Biochemist: The target is a bacterial GCN5-related N-acetyltransferase: MMNPNFPITTPRLQIRPVIESDAEFVLALHLSPGWLAYIGDRGVRDLETAKRYIQDGPLRSYAQHGFGLWVVVLEKTGNPIGLCGLLKRDYLDAPDLGFAFLPEFQKMGYGFEAASAVLGYAERELGLERILATTLPHNIASIQLLEKLGFRFRSNLKLEKEASELKLYEKSEG

The starting minibinder is: MISFREAMRRIRRIEEEYGEEAKAILQELRDPLLQYHIIFGDFDMTPEQFDEFVREYIERKRRQ

Structural biologist: All the structures and outcomes we discuss are computed predictions about the interface, not measurements.

Biochemist: Does the binder hold on any differently with Arg12Asp + Gln35Val + Tyr36Arg + Phe40Trp?

Structural biologist: Arg12 pairs with target Glu160 and Glu162, Gln35 touches target Leu136, and both aromatics lie against target His30 and Trp35. The mutant's predicted hold is far weaker, with no reliable pose. Charge repulsion and disrupted aromatic packing may both contribute.

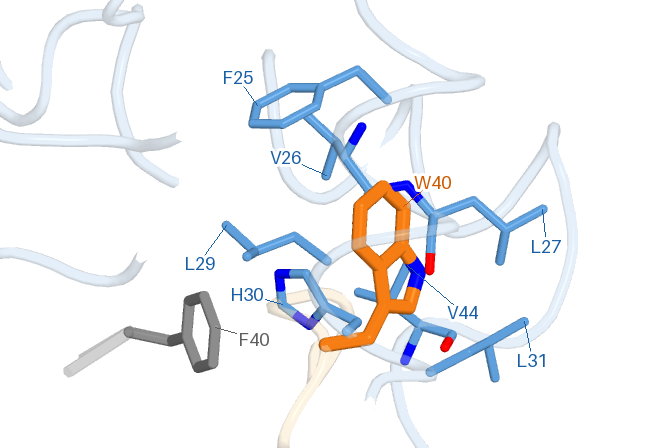
Phe40Trp overlaid on the starting pose, old side chain gray and new orange, with target residues including Leu29 and His30 in blue. Dashes in these pictures mark polar contacts in a single prediction; only those that persist from model to model count as bonds in the text.

Biochemist: Phe4 rests on target Leu159, Glu160 and Ala163, while Glu28 grazes target Tyr38. Does Phe4Asn + Glu28Trp gain affinity?

Structural biologist: No, predicted affinity drops sharply, and the binder's placement becomes uncertain. Losing the phenyl ring's packing is a plausible cause.

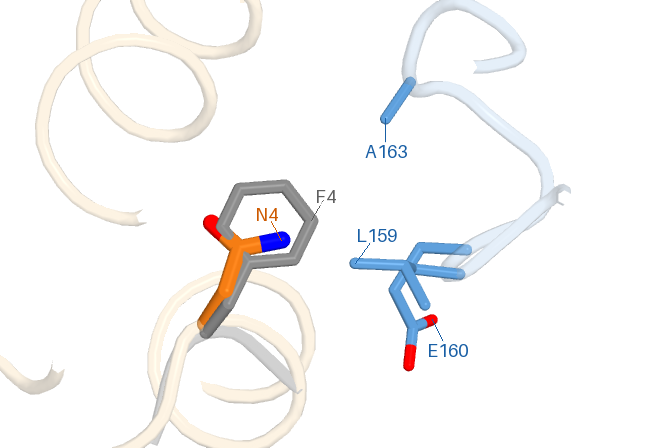
Phe4Asn overlaid on the starting pose near target Leu159, Glu160 and Ala163.

Biochemist: Met45 touches target Arg42, and Gln49 has no steady partner. Which way does Met45Leu + Gln49Glu push binding?

Structural biologist: Upward, in the prediction, making this our reference, the design we build on and compare against. Leu45 keeps the contact, and Glu49 gains a salt bridge to target Arg52, which probably helps.

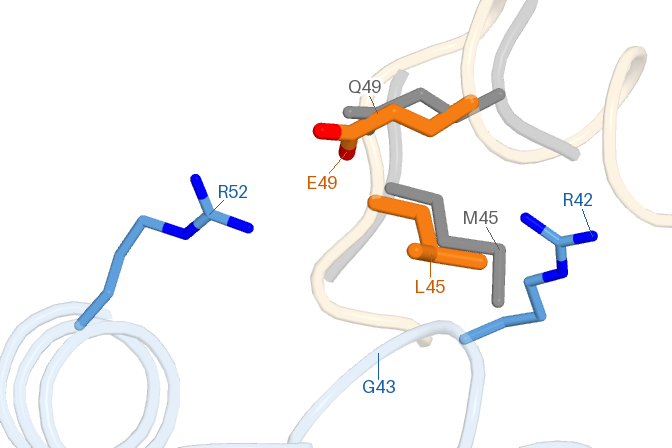
Met45Leu + Gln49Glu with target Arg42, Gly43 and Arg52.

Biochemist: Would Arg30Glu + Asp31Ser + Ile39Phe + Phe53His give a firmer grip?

Structural biologist: Arg30, Asp31 and Phe53 meet target Glu162, Ser164 and Arg42, respectively, and Ile39 skims target Leu69 and Ala100. The modelled grip is much looser, without a dependable pose. Glu30 may repel target Glu162, and Phe39 may be too bulky.

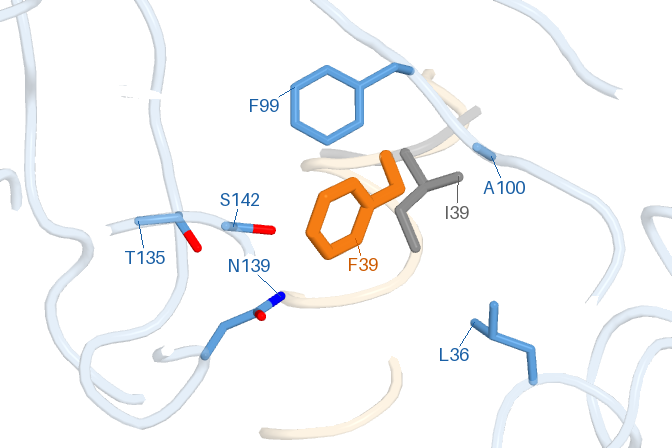
Ile39Phe overlaid on the reference pose near target Phe99 and Ala100.

Biochemist: Gln35 touches target Trp35 and Leu136, while binder Leu45, Phe53 and Glu56 gather around target Arg42. Does Gln35Ile + Leu45Ile + Phe53Met + Glu56Ser change the hold?

Structural biologist: Yes, it is predicted to weaken greatly, and no clear pose emerges. Serine cannot replace Glu56's salt bridge, though any of these mutations could be responsible.

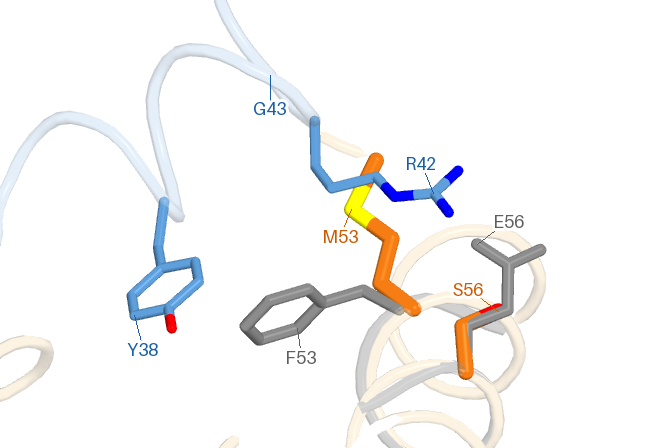
Phe53Met + Glu56Ser overlaid on the reference pose near target Tyr38 and Arg42.

Biochemist: Pro32 touches target Trp35. Asp44 bonds to target Arg52 and the Tyr53 backbone, and sits against target Asp56. Does Pro32Ile + Asp44Pro raise affinity?

Structural biologist: Yes, predicted affinity improves, and this becomes the reference. Ile32 has no steady contact here. Pro44 nestles against target Thr49 and Tyr53, its backbone hydrogen-bonding to target Arg52. Removing an acid beside target Asp56 likely relieves repulsion.

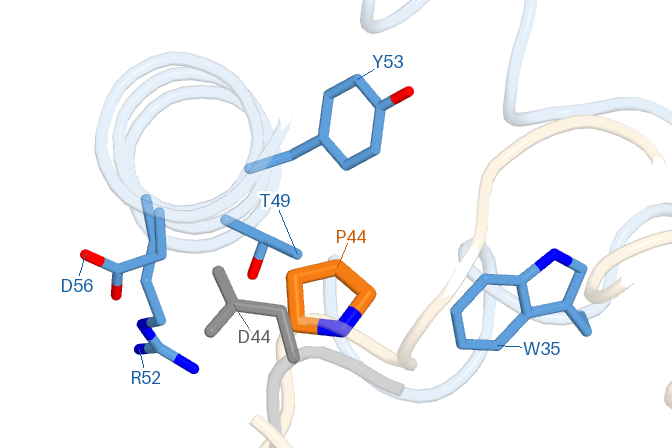
Asp44Pro with target Thr49, Arg52, Tyr53 and Asp56.

Biochemist: Gln35 leans on target Leu136, and Arg60 brushes target Tyr38. Where does Gln35Glu + Arg60Phe move binding?

Structural biologist: Predicted binding stays about level, so the reference stands. Glu35 keeps the packing, presumably because it resembles glutamine in shape. Phe60 finds no steady partner, and binder Arg12 gains packing against target Glu162.

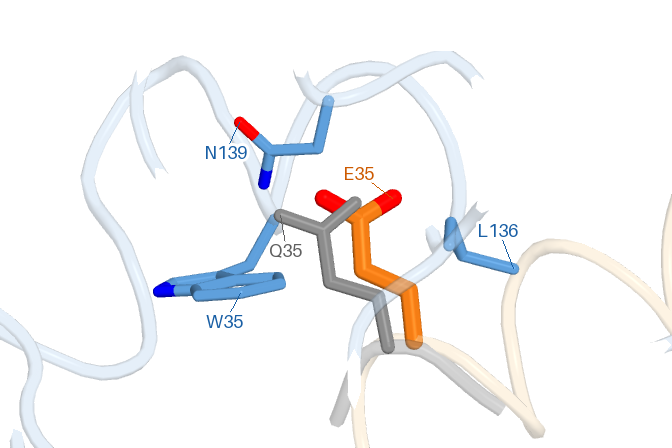
Gln35Glu with target Trp35, Leu136 and Asn139.

Biochemist: His37 hydrogen-bonds to target Arg89 and Tyr91 and lies against the latter. Ile39 sits loosely near target Phe99 and Ala100. Would His37Gln + Ile39Leu hold more firmly?

Structural biologist: No, less firmly, as modelled. Gln37 keeps the hydrogen bonds but loses the packing, suggesting that the ring matters. However, Leu39 also presses on target Trp35 and Ala100, and binder Arg5 loses its salt bridge to target Glu160.

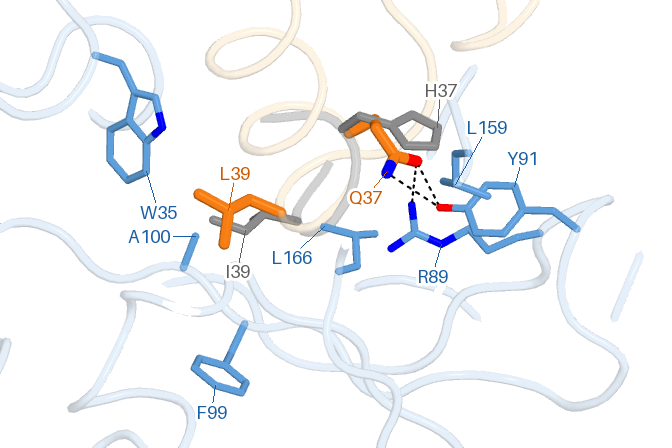
His37Gln + Ile39Leu with target Trp35, Arg89, Tyr91 and Ala100.

Biochemist: Does swapping in Phe4Arg + His37Tyr + Phe40Trp + Tyr57Trp alter the grip?

Structural biologist: Phe4 and His37 sit as described, Phe40 fits among target Leu29, His30, Tyr53 and Leu83, and Tyr57 meets target Tyr38. The predicted grip is far weaker. Arg4 pairs with target Glu160 while binder Arg5 lets go, and Trp40 adds target Ala100. Tyr37 loses target Tyr91 and Trp57 scarcely reaches its partner, losses that may outweigh the gains.

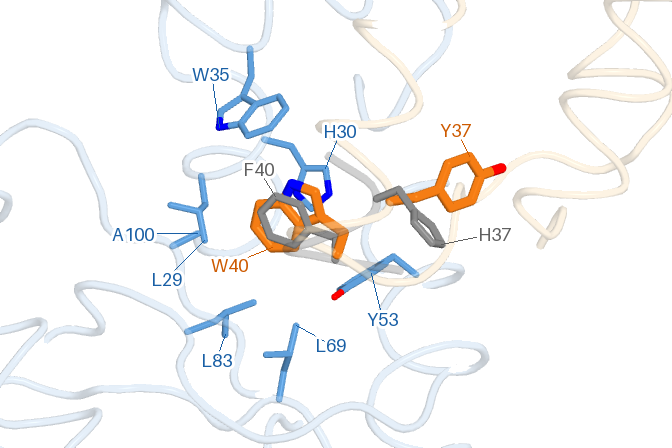
Phe40Trp + His37Tyr with target Leu29, His30, Tyr53 and Ala100.

Biochemist: Is Arg30Lys + Gln35Glu + Pro44Phe + Leu45Gln a higher-affinity mutant?

Structural biologist: Arg30 touches target Glu162, Gln35 target Leu136, and Pro44 target Thr49 and Tyr53; Leu45 now makes only glancing contact. Computed affinity falls steeply. Glu35 keeps its contact, but Phe44 retains only the backbone bond, Lys30 nearly disengages, and binder Gln27 and Phe40 lose hydrogen bonds. The loop probably fits less well.

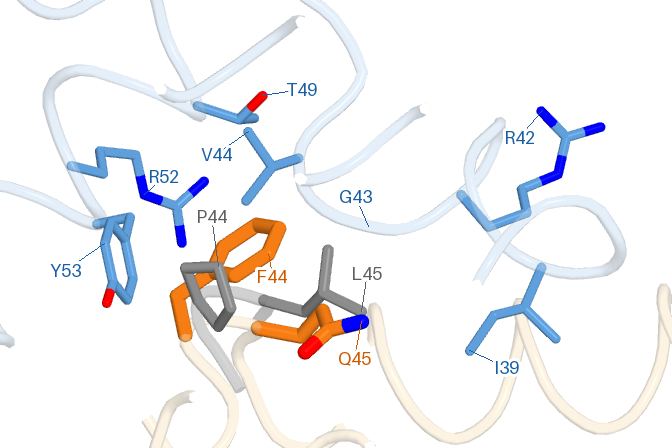
Pro44Phe + Leu45Gln with target Arg42, Thr49, Arg52 and Tyr53.

Biochemist: Phe40 and Pro44 both lie against target Tyr53. In which direction does Phe40Tyr + Pro44Val push binding?

Structural biologist: Neither way appreciably, by prediction. Tyr40 adds target Trp35 and Ala100 but loses its backbone bond to target Tyr53. Val44 keeps target Arg52 and Tyr53 but not Thr49. Gains and losses may cancel.

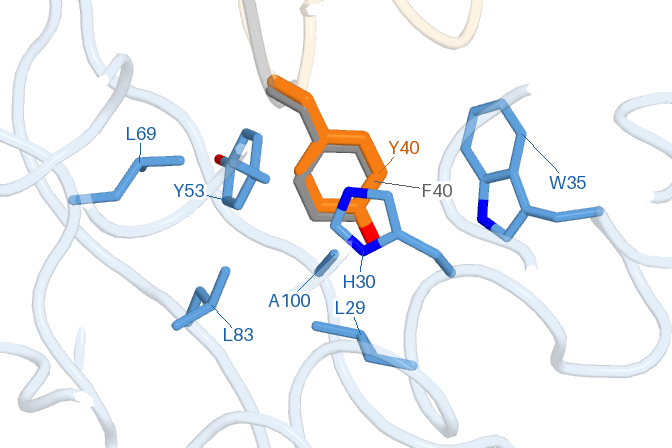
Phe40Tyr with target Leu29, His30, Trp35 and Tyr53.

Biochemist: Phe4, Arg30 and Pro44 supply the packing already described, and Glu49 pairs with target Arg52. Would Phe4Ala + Arg30Gln + Pro44Arg + Glu49Lys bind more tightly?

Structural biologist: No, it is predicted to bind far less tightly, with no trustworthy pose. Positive charges near target Arg52 may be repelled, and alanine offers little packing.

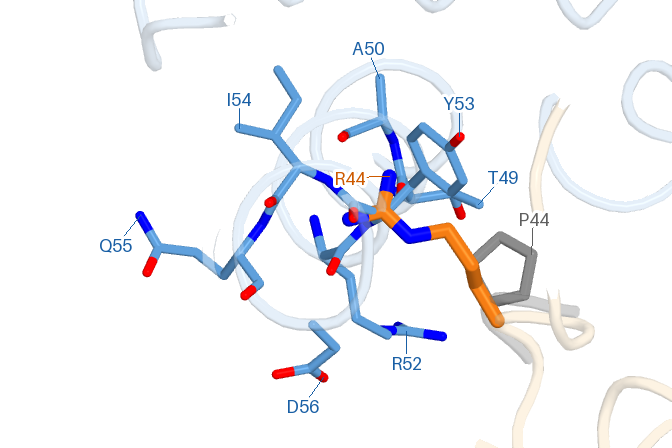
Pro44Arg overlaid on the reference pose near target Arg52, Tyr53 and Asp56.

Biochemist: Asp31 hydrogen-bonds to target Ser164, Ile38 touches target Thr135 and Leu166, and binder Leu45 and Arg60 hardly engage. Does Asp31Glu + Ile38Val + Leu45Phe + Arg60Phe hold differently?

Structural biologist: Not really, in the model. Glu31 keeps the bond and Val38 loses target Thr135. Phe45 and Phe60 reach target Gly43 and Tyr38, respectively, perhaps compensating.

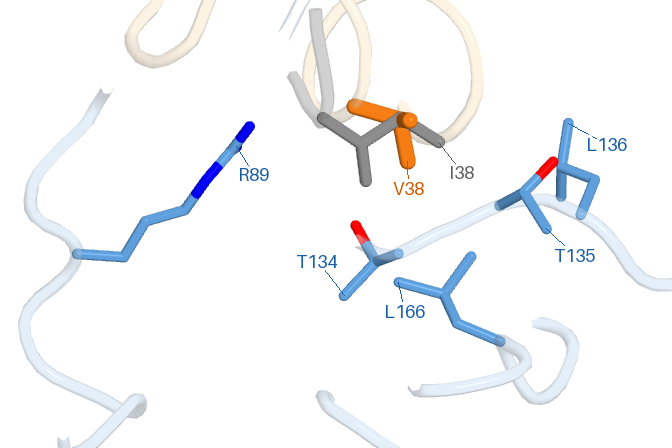
Ile38Val with target Arg89, Thr135 and Leu166.

Biochemist: Gln35 and Ile38 cover target Leu136, Thr135 and Leu166. Does Gln35Ile + Ile38Val increase affinity?

Structural biologist: No, predicted affinity is essentially unchanged. Ile35 adds target Trp35. Val38 keeps target Leu166 and its backbone bond to target Arg89, which may be why shortening is tolerated.

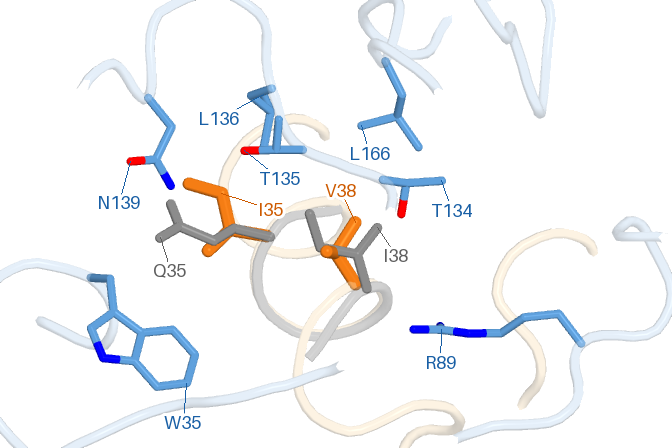
Gln35Ile + Ile38Val with target Trp35, Arg89, Leu136 and Leu166.

Biochemist: In the third helix, Glu52 grazes target Arg42, Phe53 and Tyr57 touch target Ile39 and Tyr38, and binder Glu56 now lacks a steady partner. Which way does Glu52Tyr + Phe53Trp + Glu56Gln + Tyr57Val shift binding?

Structural biologist: Computed binding stays roughly put. Trp53 meets target Tyr38 and Val44, bonding to the former's backbone. Val57 keeps its partner, while Tyr52 and Gln56 skim target Asp41. This face seems adaptable.

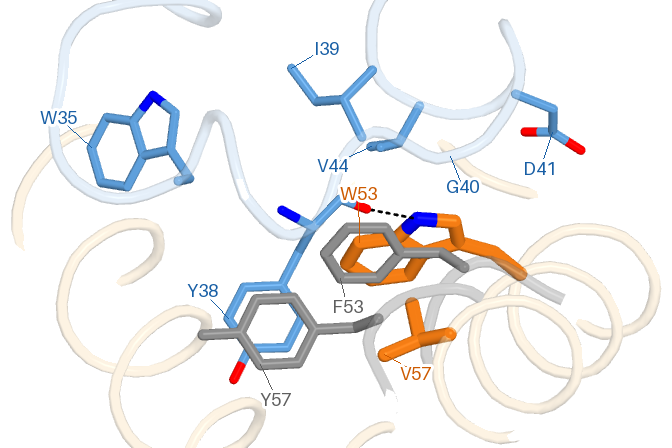
Phe53Trp + Tyr57Val with target Tyr38, Ile39 and Val44.

Biochemist: Met8 touches target Glu160, Asp31 bonds to target Ser164, and binder Ile32 and Leu45 make little contact. Would Met8Ala + Asp31Glu + Ile32Phe + Leu45Gln grip harder?

Structural biologist: No, the expected grip is much weaker, and the pose is unresolved. Lost methionine packing or added bulk at position 32 could be responsible.

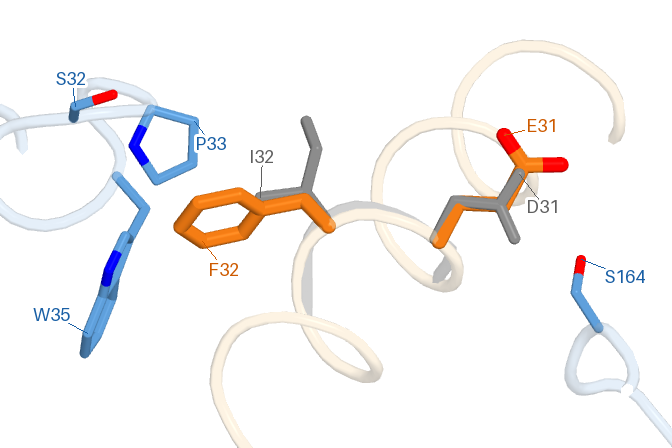
Asp31Glu + Ile32Phe overlaid on the reference pose near target Trp35 and Ser164.

Biochemist: Ile2 has no steady contact, Asp31 and Gln35 meet target Ser164 and Leu136, and binder Ile39 brushes a largely hydrophobic patch. Does Ile2Leu + Asp31Glu + Gln35Glu + Ile39Thr change the hold?

Structural biologist: Yes, it is predicted to hold better and becomes the reference. Leu2 stays free, Glu31 and Glu35 keep the same partners, and Thr39 remains loosely engaged. The contacts don't explain the gain.

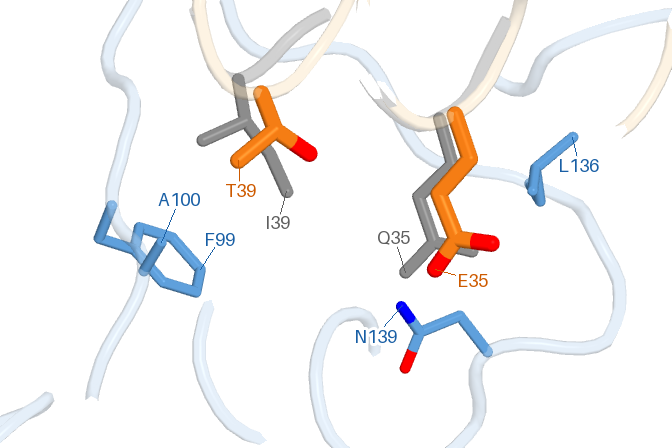
Gln35Glu + Ile39Thr with target Phe99, Ala100 and Leu136.

Biochemist: Leu34 sits among target Leu136, Ser164 and Leu166. Binder His37 bonds to target Tyr91, while Phe53 and Arg60 touch target Ile39 and Tyr38. Does Leu34Trp + His37Tyr + Phe53Leu + Arg60Lys gain affinity?

Structural biologist: No, predicted affinity is far lower. Trp34 trades target Leu136 for Leu159 and Ala163. Binder Tyr37 loses the bond to target Tyr91, and Lys60 disengages, although Leu53 adds contacts. Larger rings may unsettle the central helix.

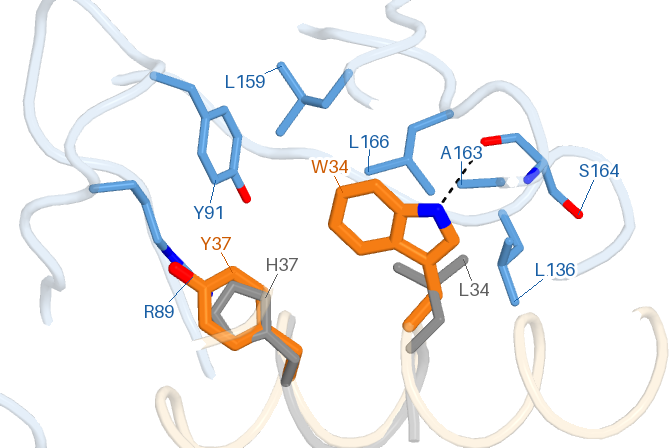
Leu34Trp + His37Tyr with target Arg89, Tyr91, Leu136 and Leu159.

Biochemist: Which design comes out best overall?

Structural biologist: The one carrying Ile2Leu + Asp31Glu + Pro32Ile + Gln35Glu + Ile39Thr + Asp44Pro + Met45Leu + Gln49Glu. Its interface is confidently modelled, and its predicted binding is far better than the starting design's: MLSFREAMRRIRRIEEEYGEEAKAILQELREILLEYHITFGDFPLTPEEFDEFVREYIERKRRQ

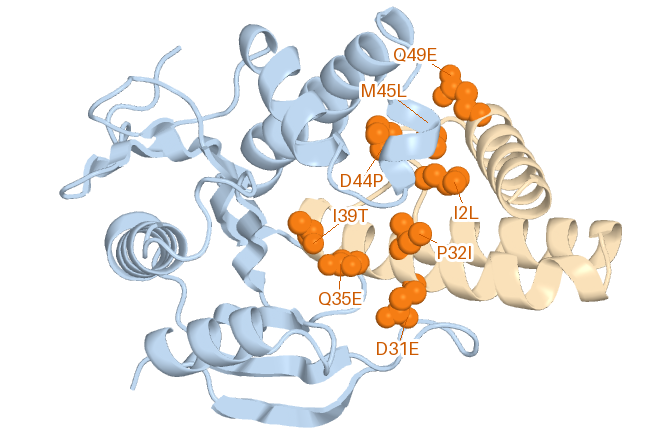
The final complex, target pale blue and binder pale orange, with mutated side chains as orange spheres.

Biochemist: What does this target want from a binder?

Structural biologist: The predictions favor a central helix with aliphatic side chains at 34 and 38 against target Leu166, histidine at 37 against target Tyr91, and a phenylalanine-sized ring at 40 beside target Leu29, His30 and Tyr53. The backbone at 37 and 38 bonds to target Arg89, and either acid at 31 reaches target Ser164. On one flank, binder Phe4, Met8 and arginines 5, 12 and 30 cover the target's acidic loop around Glu160 and Glu162. On the other, the predictions favor a compact, uncharged residue at 44 and glutamate at 49 facing target Arg52. Positions 35, 53, 57 and 60 allow some variety.

They disfavor replacing binder Phe4, Arg30 or His37, enlarging 34, and putting bulk at 44 or positive charge near target Arg52. Since every mutant combines mutations, these preferences for individual positions remain inferences.